The binder covers a largely helical face of ribonuclease P protein component 4 from Methanoplanus. Arginines crowd this surface beside a patch of leucine and isoleucine, and cysteine-bearing loops form one edge. The binder is an antibody Fv, made of a VH and a VL chain.

Target: MAAKKSSKTAFKKIAMERIDILFKNAGREFSNNPELSNRYVDIARRIAMRQRVRIPTEYKRKFCRNCHSYAVPGENMSVRIHRGKVIYRCSQCGYIRRIPINNGDRK

Starting design: VH: EVQLVESGGGVVQPGRSLRLSCAASGFTFSHYEMHWVRQAPGRGLEWVAVIYPVFGDKHYVDSVKGRFTISRDNSKNTLYLQMNSLRAEDTAVYFCASLYFAGIKAKDYWGQGTLVTVSS VL: DIQMTQSPSSLSASVGDRVTITCRASQSISNELNWYQQKPGKAPNLLIFAASRLQSGVPSRFSGSGSGTEFTLTISSLQPEDFAAYYCLQRVDDPYTFGQGTRLEIK

Co-folded model of the target and the binder:
């Protein structure tokens, strides 16, 4: 019997493509309709949970880890550098993240 | 103000069809997922179906798959539930709902329901 | 499917009592759990979302806690208007599922 390709892999590929579209839409809508940007983040999170895929790292930086609002540095998220860490503060919920500056570059 | 108003309920014989409508106003309908939730008399809540925005994905509880179809018309701000091959166990109040959370806010709106009675 | 087991099924209490209702998920749902109140002949009303976040306009005597598989709704001092049915809902995976409900009755 010939082996069939897994439909699970096809569903995960579609999920990743849709997550990409949603984050691009969220970025596009933010200045005029930030609540819609938050909506797109929520839809993307739902897709990721349902299909058990990880949101790409590049998009994880684009929403608050705590409240999941779409995040734009300088607008609704402050970013500063202090003692070798990047410090992010969400203006919506007050959540603070402290991320070490790229340790790999340090040697 | 947000309003969701269901219509189309009634009394029908088993095996017949009904189409429920939910007229939405007070929010940008096309941006939000929409749900049908039902409650049999004297019983608990049961989620029935969802239709998502953007890509239009639809999901159903197993007991209605193949018989019910959720759909939406964004130009009319209206959600639909086409119910075919109705059974006595489909007897319930059917609620239209927007079950949505974004940021630190929830947008959780419900209609008042429409009664569907399926009886011999 | 994720099963939601709610307890107790019914509860008799007096005005001023502290009441606890629990909901258990058959698998982890993180904090993706809502609590609803429903009065006879009415649509459900959202009380708590994301396990512990109080919905706008809901009295502070309501609180939610829990994560993963076990969740609790607490009413710190019952008022006459709190006698109703209560439901939990998970929204992690399709089908979304409610607990079977808790009827809170006057003693």
């Amino acid at each position: 019997m010939a082996a069939k390709k897994s439909s699970k892999t096809a569903f995960k590929k579609i999920a990743m493509e849709r997550i990409d579209i949603l984050f691009k839409n969220a970025g596009r809508e933010f200045s005029n309709n930030p609540e819609l940007s938050n909506r797109y983040v929520d839809i993307a999170r739902r897709i990721a949970m349902r299909q058990r895929v990880r949101i790409p790292t590049e998009y994880k930086r684009k929403f608050c880890r705590n409240c999941h609002s779409y995040a734009v540095p300088g607008e609704n998220m402050s970013v500063r550098i202090h003692r070798g860490k990047v410090i992010y503060r969400c203006s919506q919920c007050g959540y603070i993240r402290r991320i070490p500056i790229n340790n790999g570059d340090r040697k | 103000e947000v309003q969701l108003v269901e219509s189309g309920g009634g009394v029908v014989q088993p095996g017949r069809s009904l189409r429920l409508s939910c007229a939405a106003s007070g929010f940008t309908f096309s941006h939000y997922e929409m749900h049908w939730v039902r409650q049999a008399p004297g019983r608990g809540l049961e989620w029935v179906a969802v239709i998502y925005p953007v890509f239009g994905d639809k999901h159903y509880v197993d007991s209605v798959k193949g018989r019910f179809t959720i759909s939406r018309d964004n130009s009319k701000n209206t959600l639909y539930l086409q119910m075919n091959s109705l059974r006595a166990e489909d007897t319930a109040v059917y609620f239209c709902a927007s079950l949505y959370f974004a940021g630190i806010k929830a947008k959780d709106y419900w209609g008042q329901g429409t009664l569907v009675t399926v009886s011999s | 499917d994720i099963q939601m087991t709610q307890s107790p099924s019914s509860l008799s209490a007096s005005v001023g009592d502290r009441v606890t209702i629990t909901c258990r998920a058959s698998q982890s749902i993180s904090n993706e759990l809502n609590w609803y109140q429903q009065k006879p002949g009415k649509a459900p009303n959202l009380l708590i979302f994301a396990a512990s976040r109080l919905q706008s306009g809901v009295p502070s005597r309501f609180s939610g806690s829990g994560s993963g598989t076990e969740f609790t709704l607490t009413i710190s001092s019952l008022q006459p208007e709190d006698f109703a049915a209560y439901y939990c809902l998970q929204r992690v995976d399709d089908p979304y599922t409610f607990g079977q409900g808790t009827r809170l009755e006057i003693k």

Nothing here has been measured: every structure and every effect on binding is a model's prediction.

Numbering is sequential along each chain and follows no antibody scheme. Binder residues are marked VH or VL, and numbered residues without a chain label belong to the target. Each mutant is made from, and compared with, the best design so far, called the template.

## Mutant 1: VH 55 and VL 93

VH Phe55 to Lys is paired with VL Asp93 to Ala. The phenylalanine, in CDR-H2, rests against the target's Arg18, Ile21 and Leu22, while the aspartate only grazes Arg50.

I'd call this pair a heavy loser for predicted binding, and the starting design remains the template. The mutant cannot be placed on the target with confidence. A positive charge plausibly fits badly between hydrophobic side chains and an arginine, though the VL substitution may contribute.

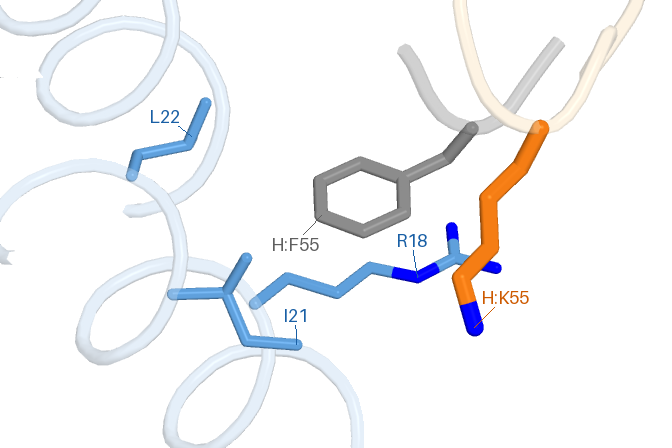
VH Phe55 to Lys is laid onto the template's pose near Arg18, Ile21 and Leu22, with the old side chain gray, the new one orange and target residues blue. Each close-up shows one of several predicted models, with close polar atoms joined by dashes; the text goes by what most predictions agree on, which may be fewer bonds.

## Mutant 2: VH 57 and VH 101

VH Asp57 to Glu lengthens an acid that forms a salt bridge with Arg18. VH Phe101 to Leu replaces a ring that only brushes Arg39 and Asp42.

With these substitutions, the modelled complex holds about as well as before, and the template stands. The glutamate bridges both Arg18 and Arg50, and the leucine stays peripheral. VL Glu32 loses its salt bridge to Arg46, which may offset the new one.

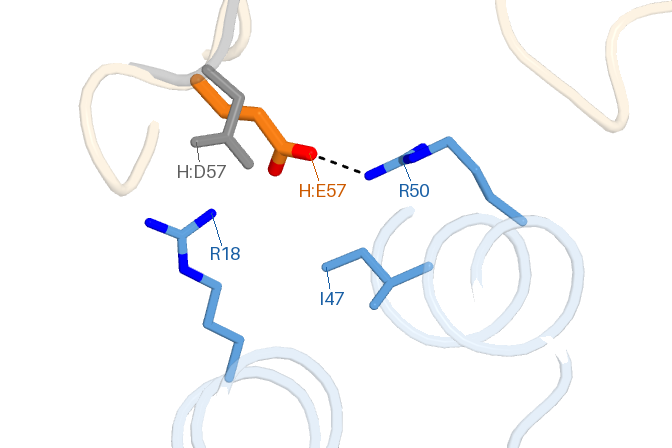
VH Asp57 to Glu is shown with Arg18, Ile47 and Arg50.

## Mutant 3: VH 57 and VL 92

VH Asp57 to Leu removes the acid that pairs with Arg18. VL Val92 to Ala trims a side chain in faint contact with Met49.

The pair is predicted to leave the binder holding the target more tightly, and this mutant becomes the template. The leucine lies against Ile47, VH Tyr52 and VH Val54 settle onto Ile43, and the alanine skims Arg46 and Met49. Broader hydrophobic contact seems to outweigh the salt bridges lost, although neither substitution is tested alone.

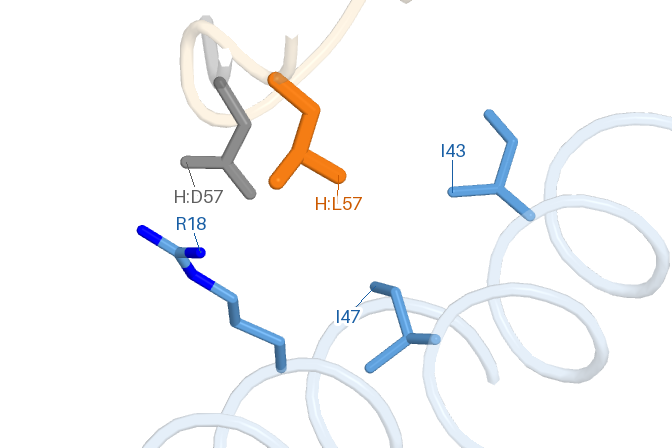
VH Asp57 to Leu is shown with Arg18, Ile43 and Ile47.

## Mutant 4: VH 54 and VL 92

VH Val54 to Ile enlarges a residue resting on Ile43. VL Ala92 to Lys lengthens one that hardly reaches Arg46 and Met49.

This variant is expected to be about as able to bind the target, and it is not kept. The isoleucine adds contact with Leu22, and the lysine lies along Met49. The added contacts do not explain the unchanged result.

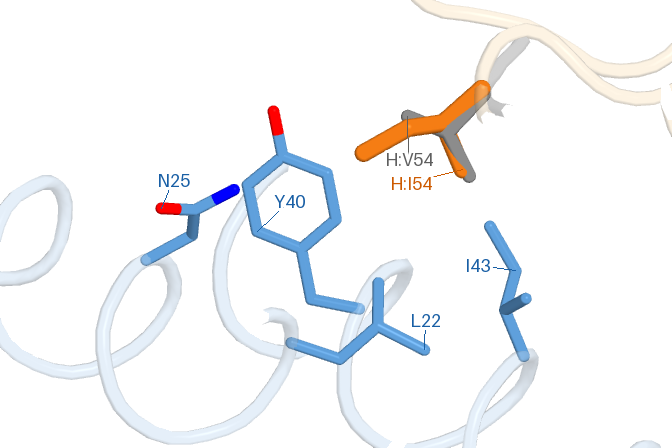
VH Val54 to Ile appears among Leu22, Asn25, Tyr40 and Ile43.

## Mutant 5: VH 32 and VH 104

VH Tyr32 to Leu comes with VH Ile104 to Leu. In the template, the tyrosine leans on Arg39 and the isoleucine, in CDR-H3, on Cys93.

I'd call the pair neutral for predicted binding, so the template is unchanged. VH Leu32 nearly loses touch with Arg39, while VH Leu104 spreads across Cys67, Gln92 and Cys93. A loss at one site may cancel a gain at the other.

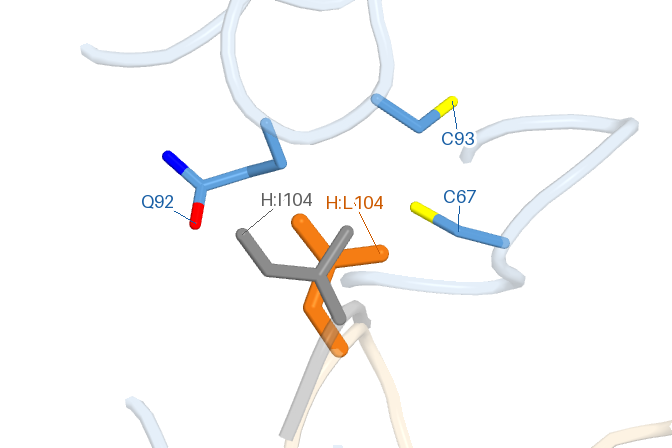
VH Ile104 to Leu is shown with Cys67, Gln92 and Cys93.

## Mutant 6: VH 103 and VL 31

VH Gly103 to Lys adds a side chain where the binder's backbone hydrogen-bonds to that of Cys67. VL Asn31 to Asp puts a charge on a residue grazing Asn66 and His68.

The computed complex stays about as stable as before, and neither substitution is carried forward. The lysine hydrogen-bonds to Asn66 and lies against Cys67, while the aspartate finds no lasting partner. The backbone bond disappears, as does the salt bridge from VL Glu32 to Arg45, suggesting an even trade.

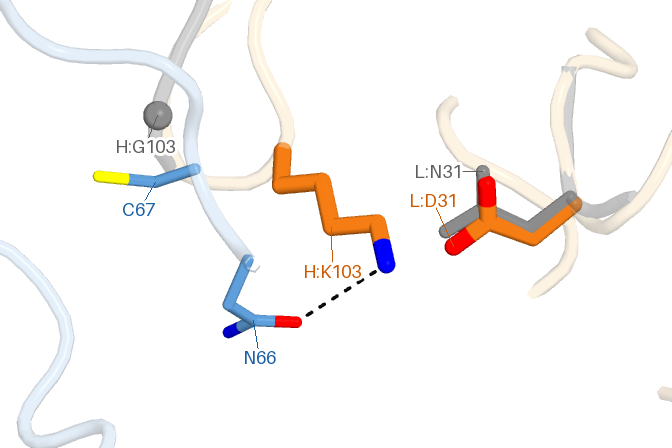
VH Gly103 to Lys and VL Asn31 to Asp are shown with Asn66 and Cys67, the old binder laid onto the new pose.

## Mutant 7: VH 57 and VL 93

VH Leu57 to Arg is combined with VL Asp93 to Glu. The leucine covers Ile47, and the aspartate lightly touches Arg46.

By prediction, these substitutions leave the binder holding the target far less tightly, and the template stays. No reliable pose emerges. The likelier cause is the new arginine, which would replace a hydrophobic contact with a positive charge near Arg18 and Arg50.

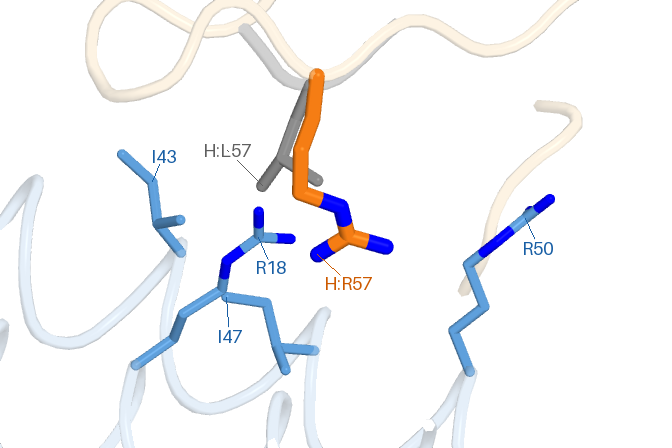
VH Leu57 to Arg is laid onto the template's pose beside Arg18, Ile43, Ile47 and Arg50.

## Mutant 8: VH 31 and VH 33

VH His31 to Asn and VH Glu33 to Asp both fall in CDR-H1. The histidine rests on Leu36, and the glutamate pairs with Arg39 while lying close to the like charge of Asp42.

This variant is predicted to be better able to bind the target, and it becomes the template. The asparagine keeps the Leu36 contact and adds a backbone hydrogen bond to Arg39, while the aspartate has the same charged neighbours as before. Elsewhere, VL Asn31 bonds to the backbone of Asn66 and VL Asp93 meets Met49, but VL Asp94 and VL Tyr96 release Arg46. The smaller residues may seat the loop better around Arg39, though their shares cannot be separated.

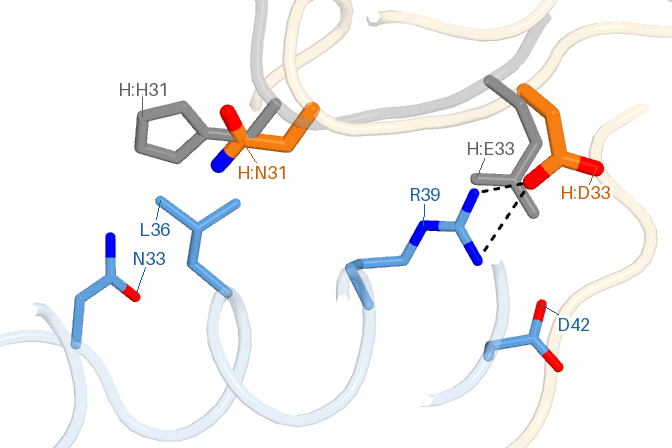
VH His31 to Asn and VH Glu33 to Asp appear with Asn33, Leu36, Arg39 and Asp42.

## Mutant 9: VH 52 and VL 28

VH Tyr52 to Phe takes the hydroxyl from a ring lying on Ile43 and Arg46. VL Ser28 to Ile changes a residue with no consistent target contact.

I'd call this mutant neutral for modelled binding, and it is set aside. The phenylalanine keeps both partners, and the isoleucine finds none. The ring, more than its hydroxyl, appears to supply the contact.

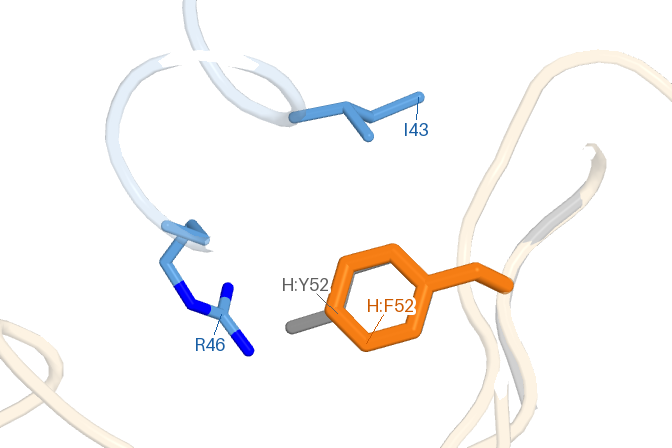
VH Tyr52 to Phe is shown with Ile43 and Arg46.

## Mutant 10: VH 55 and VL 31

VH Phe55 to Val shrinks the residue spanning Arg18, Ile21, Leu22 and Ile47. VL Asn31 to Asp alters the one bonded to the backbone of Asn66.

Owing to this pair, the complex is predicted to weaken sharply, and the template is retained. The mutant has no dependable pose. Since the VL substitution is tolerated in mutant 6, suspicion falls on the valine, probably too short to cover the patch. That comparison is imperfect, because the earlier template lacks the VL bond to Asn66.

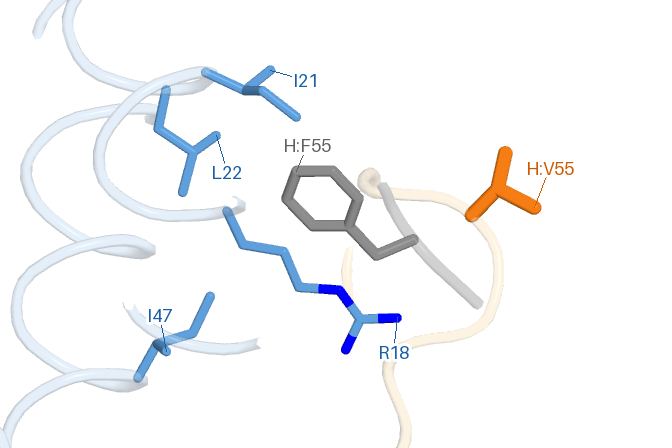
VH Phe55 to Val is laid onto the template's pose among Arg18, Ile21, Leu22 and Ile47.

## Mutant 11: VH 104 and VL 94

VH Ile104 to Gln makes the residue on Cys93 polar. VL Asp94 to Tyr replaces an acid that now only brushes Arg50.

The pair is expected to leave the binder gripping the target much less tightly, and it is dropped. The glutamine shifts to Gln92, the tyrosine scarcely engages Arg46 and Arg50, and VL Asp93 leaves Met49. Losing a hydrophobic contact and removing an acid near arginines could both be costly.

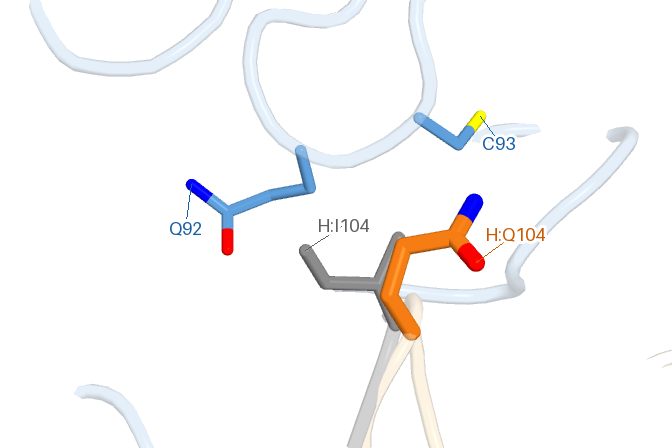
VH Ile104 to Gln is shown with Gln92 and Cys93.

## Mutant 12: VH 104 and VL 91

VH Ile104 to Ser, at the Cys93 contact, accompanies VL Arg91 to Asn. The arginine forms a salt bridge with Asp42 and a backbone hydrogen bond to the like-charged Arg46.

This variant is computed to be less able to bind the target, so the template stands. The serine only grazes Gln92, and the asparagine keeps the backbone bond without the salt bridge. VH Tyr100 also parts from Asp42, and VH Ala102 from Asn38. Any relief of repulsion apparently fails to repay these losses.

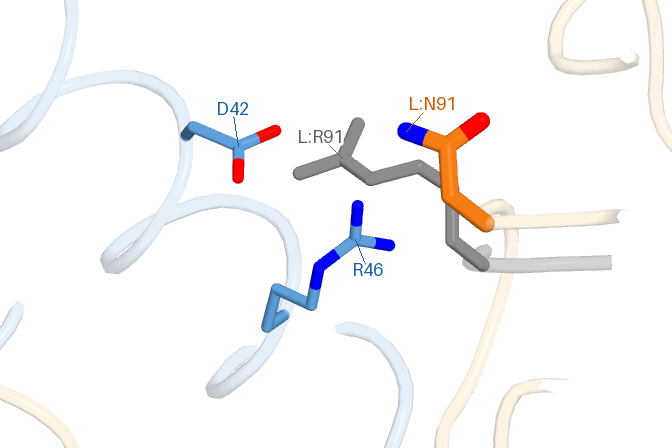
VL Arg91 to Asn is shown with Asp42 and Arg46.

## Mutant 13: VH 31 and VH 55

VH Asn31 to Leu changes the residue touching Leu36 and bonded to Arg39. VH Phe55 to Tyr adds a hydroxyl to the ring on Arg18, Ile21, Leu22 and Ile47.

I'd call the pair a loser by a wide margin for predicted binding, and it is not adopted. The leucine keeps the backbone bond but leaves Leu36, and the tyrosine loses Ile21 and Ile47. The hydroxyl may be hard to accommodate on this nonpolar patch, although either substitution could be responsible.

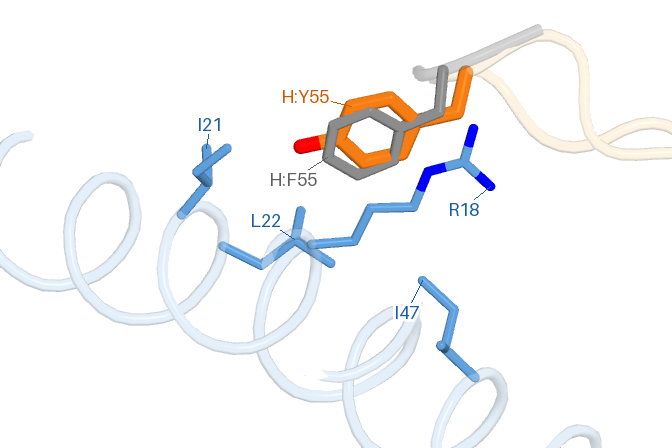
VH Phe55 to Tyr appears among Arg18, Ile21, Leu22 and Ile47.

## Mutant 14: VH 104 and VH 107

VH Ile104 to Leu returns, now with VH Lys107 to Ser. The isoleucine touches Cys93. The lysine, paired with Glu35 in the starting design, has no stable partner in the template.

Owing to these substitutions, the modelled complex strengthens, and the mutant becomes the template. The leucine reaches both Gln92 and Cys93, while the serine makes no lasting contact. Leucine may fit this edge better, and shedding a positive charge may suit so basic a surface. The same leucine is part of the neutral mutant 5, so it cannot take sole credit.

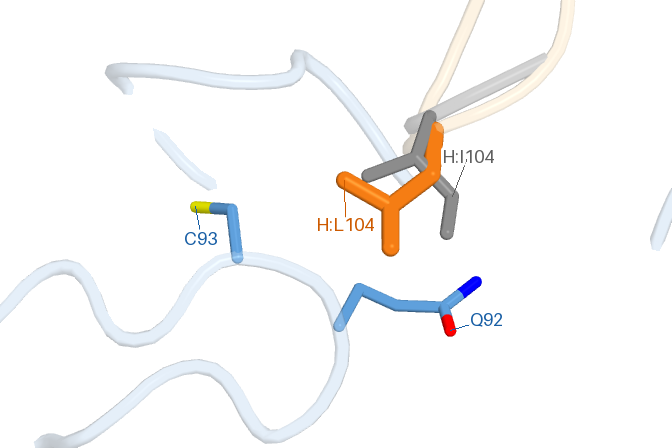
VH Ile104 to Leu is shown with Gln92 and Cys93.

## Mutant 15: VH 31 and VH 57

VH Asn31 to His and VH Leu57 to Asp restore two starting residues. The asparagine engages Leu36 and Arg39, and the leucine covers Ile47.

The reversions are predicted to leave the binder holding the target less tightly, and the template is kept. The histidine preserves both contacts, so the backbone bond to Arg39 does not require asparagine. The aspartate bridges Arg18 and Arg50, but VH Tyr52 and VH Val54 come off Ile43. As in mutant 3, hydrophobic cover seems worth more here than salt bridges.

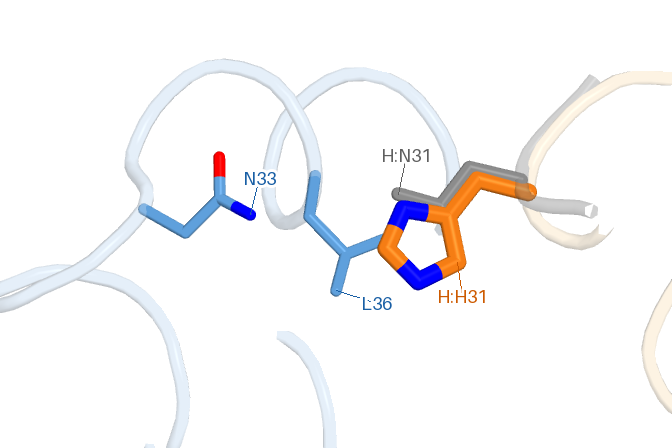
VH Asn31 to His is shown with Asn33 and Leu36.

## The resulting design

The best design is mutant 14, predicted to bind far better than the start. It carries VH His31 to Asn, VH Glu33 to Asp, VH Asp57 to Leu, VH Ile104 to Leu, VH Lys107 to Ser and VL Val92 to Ala.

Final design: VH: EVQLVESGGGVVQPGRSLRLSCAASGFTFSNYDMHWVRQAPGRGLEWVAVIYPVFGLKHYVDSVKGRFTISRDNSKNTLYLQMNSLRAEDTAVYFCASLYFAGLKASDYWGQGTLVTVSS VL: DIQMTQSPSSLSASVGDRVTITCRASQSISNELNWYQQKPGKAPNLLIFAASRLQSGVPSRFSGSGSGTEFTLTISSLQPEDFAAYYCLQRADDPYTFGQGTRLEIK

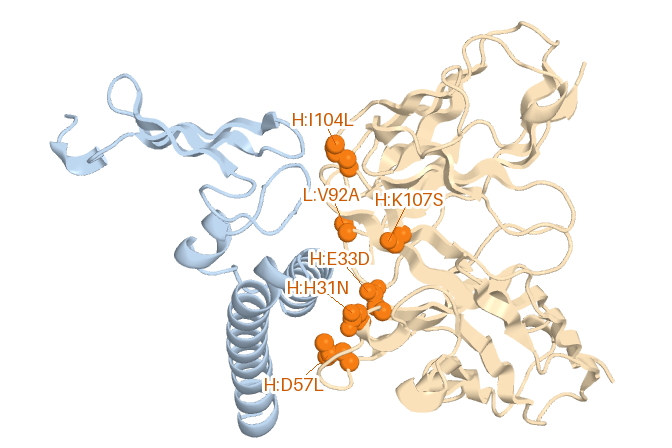
The whole final complex is shown with the target pale blue, the binder pale orange and the side chains that differ from the start as orange spheres.

## What this target wants

The predictions favor a hydrophobic CDR-H2 over Ile21, Leu22, Ile43 and Ile47, with phenylalanine at VH 55, leucine at VH 57, tyrosine or phenylalanine at VH 52, and valine or isoleucine at VH 54. Beside Gln92 and Cys93, they favor an aliphatic residue such as leucine at VH 104.

The favored design places charges against specific partners: VH Asp33 at Arg39, VL Glu32 at Arg45 and Arg46, and VL Arg91 at Asp42. Backbone hydrogen bonds from VH Asn31, VH Gly103 and VL Ala92 complete the fit.

Because the substitutions come in pairs, what to avoid is also an inference. The predictions argue against lysine, valine or even tyrosine at VH 55, a charge at VH 57 (especially a positive one), and polar residues at VH 104. Although the surface is rich in arginine, they favor keeping its hydrophobic patch covered over adding further salt bridges.